Side-chain recognition between a helical minibinder and AtsE

A surface that places exposed hydrocarbon beside charged side chains and open backbone poses a mixed chemical problem. A partner has to cover the nonpolar parts while leaving the polar groups either water or a hydrogen-bonding substitute for it. AtsE, from Novosphingobium, presented such a surface to a 69-residue minibinder of three helices. Every structure and outcome described here was computed, and none was measured.

The target sequence was MLLAHGLVVVVLDSHDWRLLRNAGNEAVPVLAPVETPALAEAHHASGTSGQRHADADHAAAVAAWMNRQVAEHKVEHFALIAPPRVLGEVRPHLTPAVERALVKELGKDLIGRHESEILETLRESED

The starting binder was NRNEEQLRAAEEAIELFVKQYGIEEGKKYLEFLIEQYKKNPPSEEQKEFADELLKRMEARLERLEKELQ

Here is the predicted structure of the unmutated complex.
Amino acid sequence: MLLAHGLVVVVLDSHDWRLLRNAGNEAVPVLAPVETPALAEAHHASGTSGQRHADADHAAAVAAWMNRQVAEHKVEHFALIAPPRVLGEVRPHLTPAVERALVKELGKDLIGRHESEILETLRESED
Amino acid sequence: NRNEEQLRAAEEAIELFVKQYGIEEGKKYLEFLIEQYKKNPPSEEQKEFADELLKRMEARLERLEKELQ
């Protein structure tokens, strides 16, 4: 069941992330923004040499946040939306518990889209 | 009870969207949500919640339309 009440939708790219939650239910989903926690800034050297490490650190930090939510029983279900390369950087850091909680992955860059566009994309992917 | 809490959460989410993006985008969002209901009719178990939320969304949409006039 993709759009259960309380589904947390994690949207990210290489540098940013957003959190949404379904405040409705499967029949009438209502995605709302949730305050996005600050992630620890680790190992971001000034200059160009730190760019690849910054991207990988960002994906790992998002995964760590997701792992904590499931471990603390704060989130039952996730959807994860990111460009395919960023998804590949997040997945290795997810715990088995989070993998079980993850009801959808979309390899799309949706960080700048309105909640309605994200919801429509999730609905279209339900096959 | 839980249904009323979820109804309030959904209404609050719609209000946050309107506050963040403005009345015109809020109107579009409500129209989209109502259309999603039509495409995906509720199961019998969810019908009471879904029908009540739809009613509240339609009322809010009507108020937004008046504000744009």
């Amino acid at each position: 069941m993709l759009l259960a009440h309380g589904l947390v939708v994690v949207v990210l790219d290489s540098h940013d992330w957003r959190l949404l939650r379904n405040a409705g239910n499967e029949a009438v989903p209502v995605l709302a923004p949730v305050e996005t926690p600050a992630l620890a800034e680790a190992h971001h050297a000034s200059g160009t040499s730190g760019q690849r490490h910054a991207d990988a650190d960002h994906a790992a930090a998002v995964a760590a946040w997701m792992n904590r939510q499931v471990a603390e029983h704060k989130v039952e279900h996730f959807a994860l939306i990111a460009p395919p390369r960023v998804l590949g950087e997040v997945r290795p850091h997810l715990t088995p518990a989070v993998e079980r909680a993850l009801v959808k992955e979309l390899g799309k860059d949706l960080i700048g889209r309105h909640e309605s566009e994200i919801l429509e994309t999730l609905r279209e992917s339900e096959d | 009870n839980r249904n009323e809490e979820q109804l309030r959460a959904a209404e609050e989410a719609i209000e946050l969207f309107v506050k963040q993006y403005g009345i015109e985008e809020g109107k579009k969002y409500l129209e989209f949500l109502i259309e999603q209901y039509k495409k995906n009719p509720p199961s019998e178990e969810q019908k009471e919640f879904a029908d009540e939320l739809l009613k509240r969304m339609e009322a809010r949409l009507e108020r937004l339309e008046k504000e744009l006039q």

In the starting model, the binder's second helix lay against both the target helix carrying E115 to R123 and the target's extended stretch around V28 to L31. The first and third helices reached neighboring loops and strands. A script chose the swaps, and each round was compared with the current lead, the best design up to that point. Residues below belong to the binder unless assigned to the target.

The first round tried L33Q in the second helix, where leucine had rested on target V30. The calculation strongly disfavored the swap. The variant could not be placed on the target with confidence, so its contacts were unknown. Glutamine is close to leucine in size, but its amide needs hydrogen-bonding partners, which a valine side chain cannot supply. That mismatch was the likely cost.

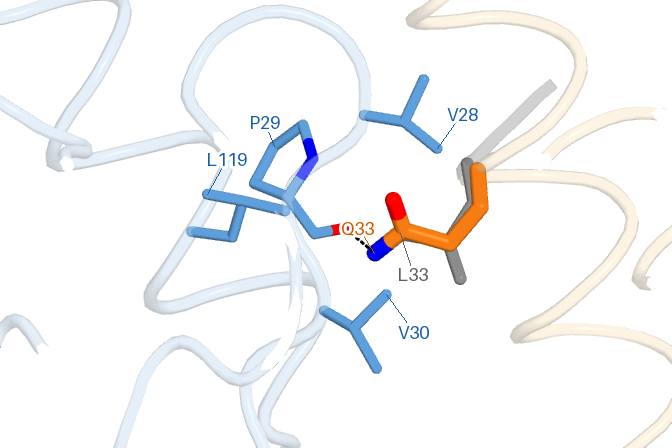
L33Q beside target V28, P29, V30 and L119, with the old side chain in gray, the new one in orange and target residues in blue. These views use one predicted model apiece and draw its polar contacts as dashes; the discussion ignores those that don't recur across predictions.

Round two made Q36F, one turn along the same helix, replacing a glutamine that had hydrogen-bonded to target R123. The variant was a much better predicted binder and became the current lead. Phenylalanine lay against target A27, P29 and R123, while F17 gained contact with target H114 and S116. A broad ring spanning the target's loop and helix was apparently worth more than an exposed hydrogen bond, for which water competes.

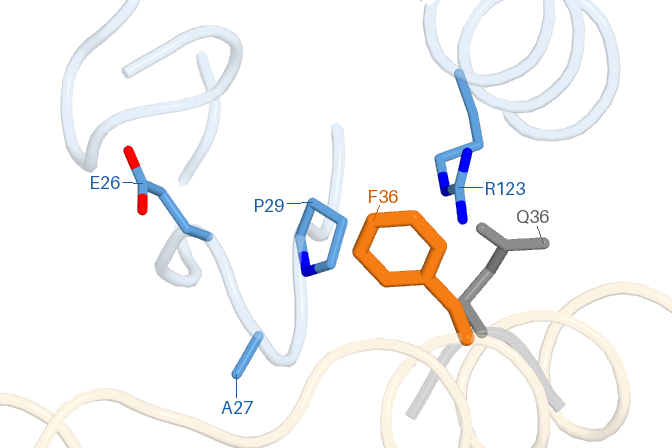
Q36F with target E26, A27, P29 and R123.

Next came A50D in the third helix, where alanine had only grazed target N25, A27 and V28. The modelled interface deteriorated sharply, and no reliable binding arrangement emerged. The small methyl group had probably allowed the helix to approach this loop closely. Aspartate would bring extra bulk and a charge that is costly to strip of water, and it is also a poorer helix former.

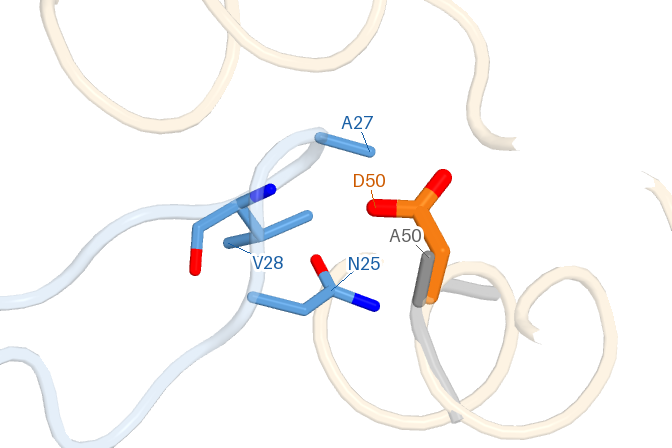
A50D near target N25, A27 and V28, with the variant superimposed on the earlier design's pose.

Round four combined Q6R+F36P. In the first helix, Q6 had packed against target H5 and hydrogen-bonded to it and to the backbone of target G24; F36 had covered target A27, P29 and R123. The pair was predicted to weaken binding. Arginine kept the packing against target H5 without either hydrogen bond, and proline merely brushed target R123. Losing the ring and putting proline within a helix were plausible costs, but the effects of the two swaps could not be separated.

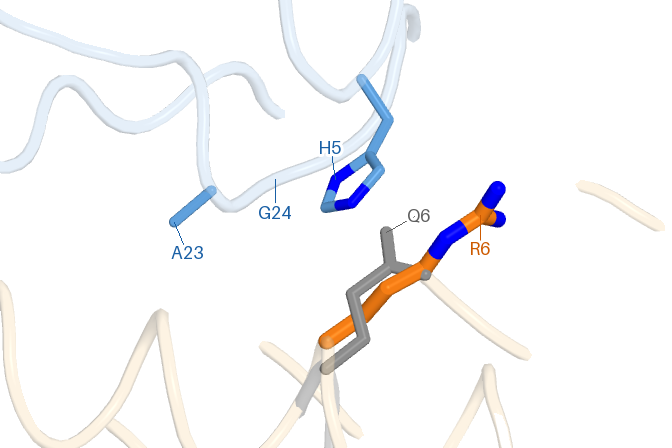
The Q6R swap with target H5, A23 and G24.

In round five, E25R+R60K changed a second-helix glutamate that had leaned on target H114 and a third-helix arginine with no lasting target contact. The calculation strongly favored the pair, and both swaps passed into the current lead. R25 only skimmed target H114, and K60 made no consistent contact. Elsewhere, A9 met target A23, and F17 and Q20 met target P33, while A10 lost its packing. Reversing a negative charge in the vicinity of target E115 may have helped, although neither swap was tested alone and their direct contacts explained little.

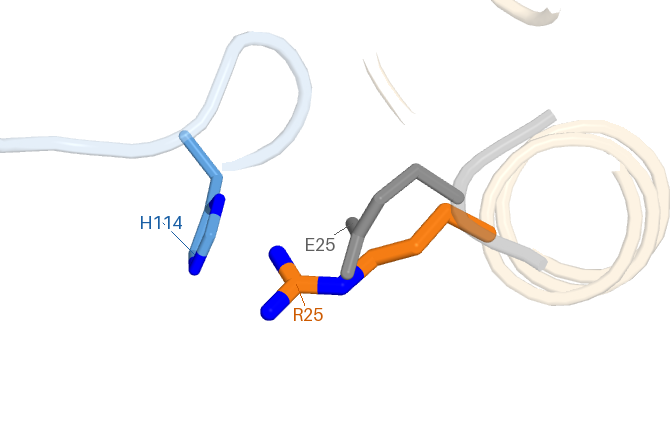
E25R beside target H114, with the old binder superimposed on the new pose.

Round six tested I14Y at a first-helix position that had no persistent contact with the target. The result was a much poorer predicted binder. Tyrosine made no such contact either, but among other shifts, A9 left target A23 and Q20 left target P33. The larger ring may have disturbed packing among the binder's own helices, an indirect effect that the contacts could not establish.

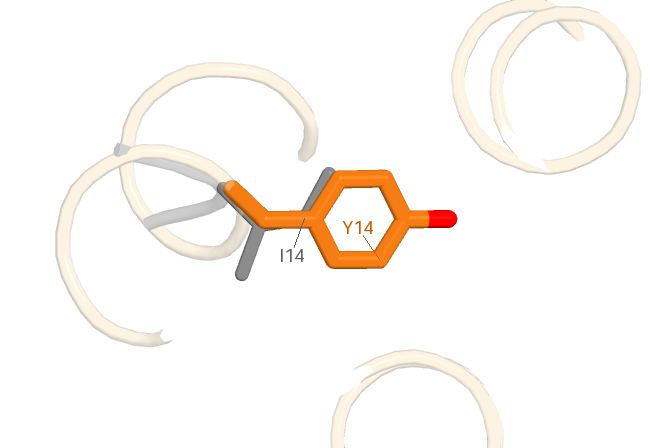
I14Y, with no target residue near enough to be drawn.

The seventh round, N40A, altered the loop after the second helix, where asparagine had lightly touched target A27 and R123. This swap was predicted to be highly deleterious. Alanine still grazed target R123, but Y37 lost a hydrogen bond to the backbone of target P29, and F36 lost contact with target E120. Asparagine often shapes the turn at a helix end, so it may have served to position these neighbors.

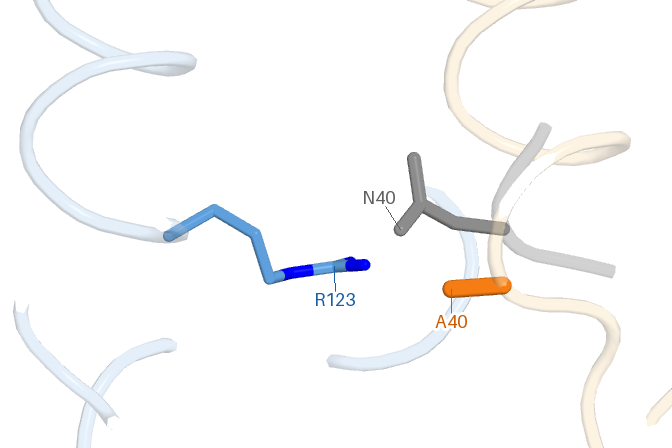
N40A beside target R123.

Round eight introduced F32T in the second helix, whose phenylalanine had lain across target S116, L119 and E120. Binding was predicted to weaken greatly, and the model gave no trustworthy placement of the binder. Threonine, short and partly polar, presumably could not cover the leucine and the adjoining hydrocarbon portions of the target helix as the ring had.

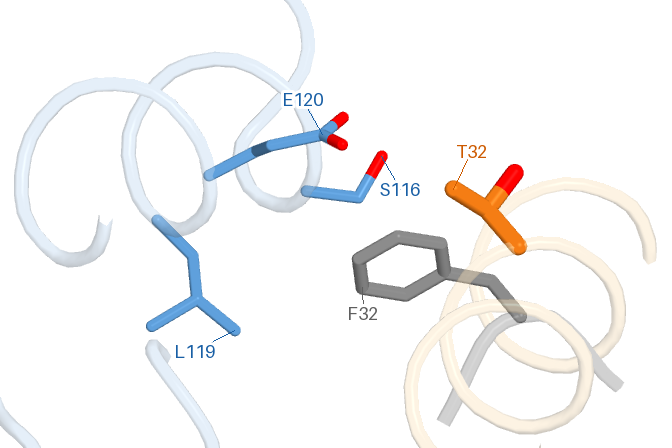
F32T with target S116, L119 and E120.

With R25N, round nine replaced an arginine that had been in only glancing contact with target H114. The calculation disfavored it by a wide margin. Asparagine touched that histidine just as lightly, F17 gained contact with it, and A9 came away from target A23. These small changes did not account for the outcome. The loss of a long, positively charged side chain near the acidic target helix was one possible cause.

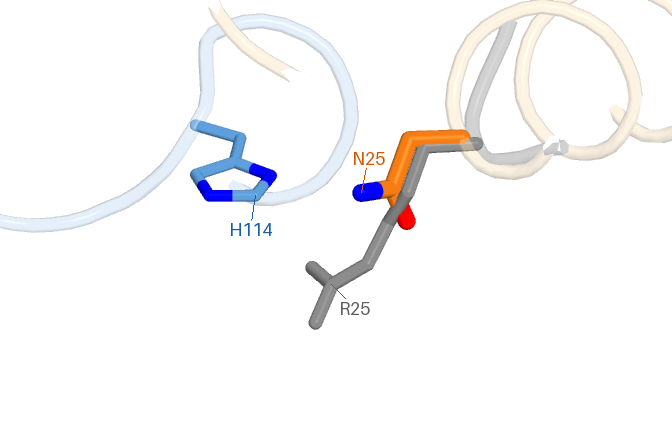
R25N beside target H114, with the old binder superimposed on the new pose.

Round ten made A9V where the first helix had rested on target A23. The modelled interface deteriorated markedly. Valine packed on the same alanine, and no other contact was seen to change, leaving the result unexplained. A side chain branched next to the backbone may have fitted the space less well or made the helix less stable.

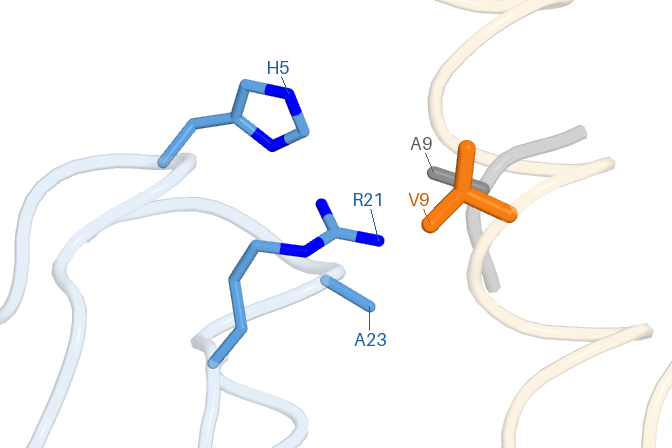
A9V with target H5, R21 and A23.

In round eleven, F17L exchanged a first-helix ring that had packed against target P33 and E115. The swap was predicted to strengthen binding, and it was carried into the current lead. Leucine kept both contacts. Y21 gave up its hydrogen bond and packing with target E115 and settled on target P33, from which Q20 withdrew. R25 now packed and hydrogen-bonded with target H114 and formed a salt bridge with target E115, despite nearing the like charge of target R18. The smaller side chain probably allowed its neighbors to repack.

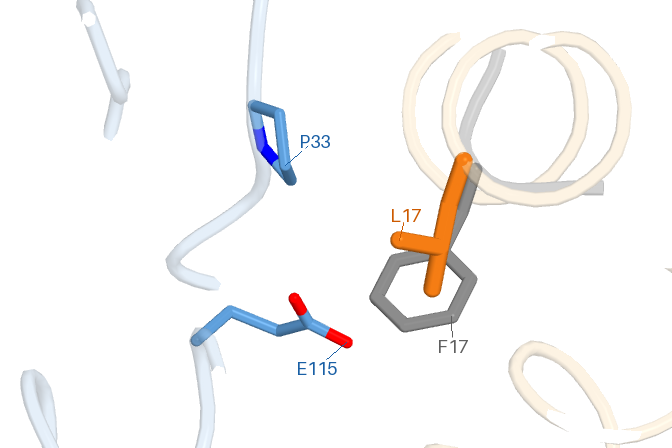
F17L with target P33 and E115.

The adjacent swap L16S, in round twelve, replaced a leucine that had just reached target P33. It was predicted to be neutral, and the current lead kept leucine. Serine formed a hydrogen bond to the backbone of target P33. At this edge of the site, the new bond may have done little more than replace one with water.

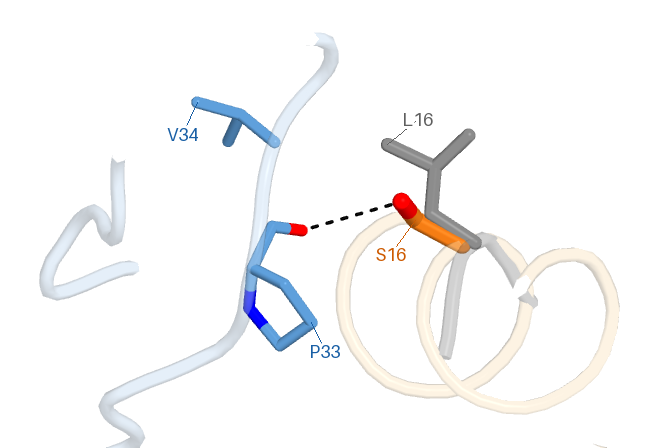
L16S with target P33 and V34.

Round thirteen tried Q20R, also in the first helix, where glutamine had skirted target P33, V34 and E35. The variant was a far poorer predicted binder. Arginine packed against target P33 but formed no salt bridge with target E35, and F36 lost its hold on target L119 and E120. A gain at the rim may have tilted the binder at the expense of more valuable central packing.

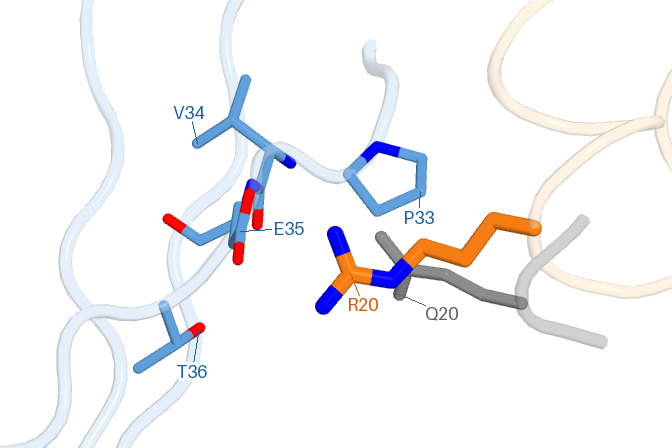
Q20R with target P33, V34, E35 and T36.

Round fourteen made R25L. Here the arginine had been packed and hydrogen-bonded against target H114, paired with target E115 and close to target R18. The swap was strongly disfavored by the calculation. Leucine retained the packing on the histidine but neither polar interaction, and Y21 moved from target P33 toward target R18 and E115. Together with the asparagine result, this suggested that arginine's reach and positive charge outweighed any repulsion from target R18.

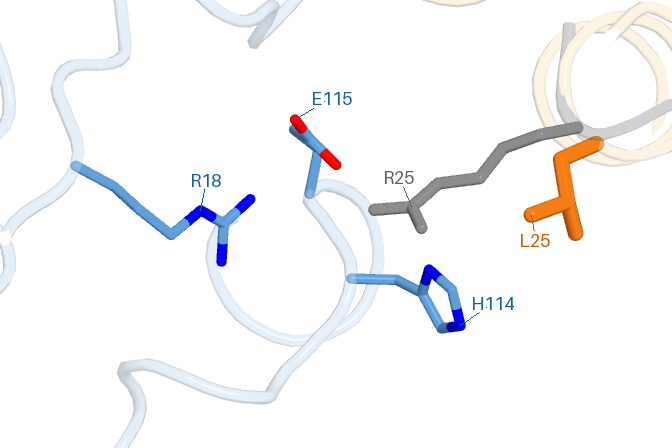
R25L with target R18, H114 and E115.

In round fifteen, F32R replaced the ring lying on target S116, L119 and E120. Predicted binding weakened severely. Arginine packed against target H114 instead and made no salt bridge with target E120, while Y29 lost contact with target S116. As with threonine, the likely cost was the loss of a flat nonpolar cover for this patch, which length alone could not supply.

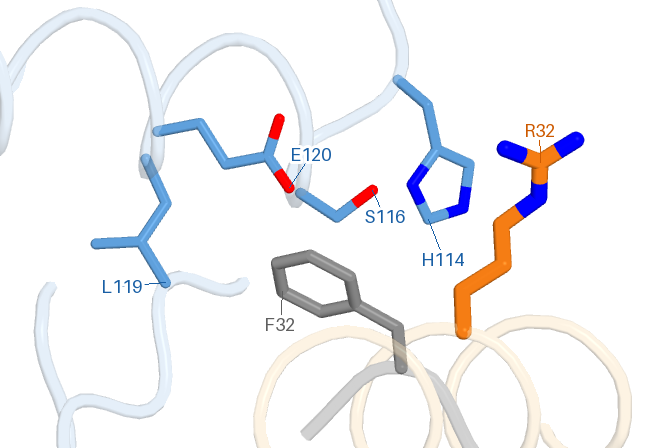
F32R with target H114, S116, L119 and E120.

Round sixteen paired Y21S+F32Y, changing the tyrosine on target P33 and the phenylalanine on target S116, L119 and E120. The combination was predicted to be strongly deleterious. Serine had no stable target contact, the new tyrosine retained only target S116, and L33 came off target V30. The added hydroxyl may have displaced the ring at position 32, but the loss of the ring at position 21 could equally have been responsible.

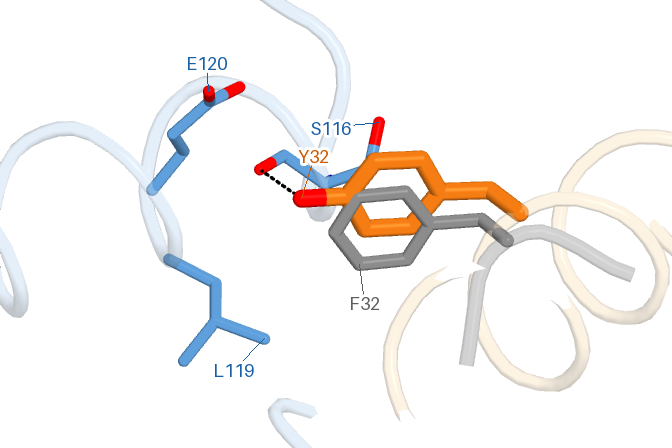
The F32Y swap with target S116, L119 and E120.

The best design overall was the lead from round eleven, carrying F17L+E25R+Q36F+R60K. It was a much better predicted binder than the starting design, and its interface was modelled with confidence.

Its sequence was NRNEEQLRAAEEAIELLVKQYGIERGKKYLEFLIEFYKKNPPSEEQKEFADELLKRMEAKLERLEKELQ

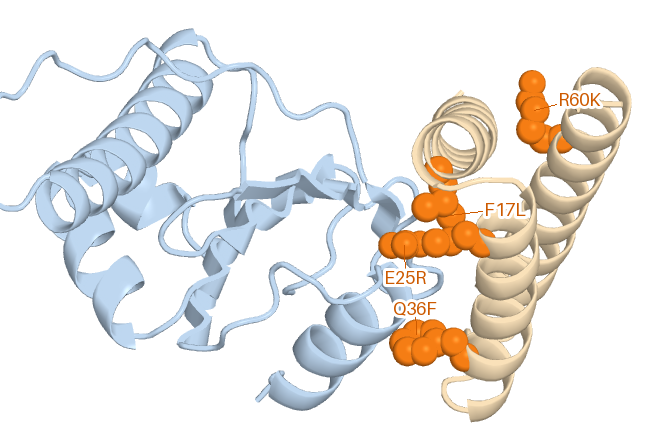
The whole final complex, with the target in pale blue, the binder in pale orange and side chains that differ from the start as orange spheres.

Taken together, the predictions favored a binder anchored by a largely nonpolar face of its second helix. They called for phenylalanine at 32 over target S116, L119 and E120, leucine at 33 on target V30, and an aromatic ring at 36 between target P29 and the target helix. Y29 and Y37, neither of them varied, hydrogen-bonded to the target backbone at L31 and P29. At one end, the calculation preferred arginine at 25 beside target H114 and E115, and leucine over phenylalanine at 17 against target P33. It also preferred alanine at 9 and 50, where the flanking helices approached target A23 and V28, and asparagine in the turn at 40, while position 16 tolerated serine. The changes it disfavored were polar or charged groups on the nonpolar face, added bulk at 9, 14 or 50, a neutral residue at 25, and arginine at the rim position 20.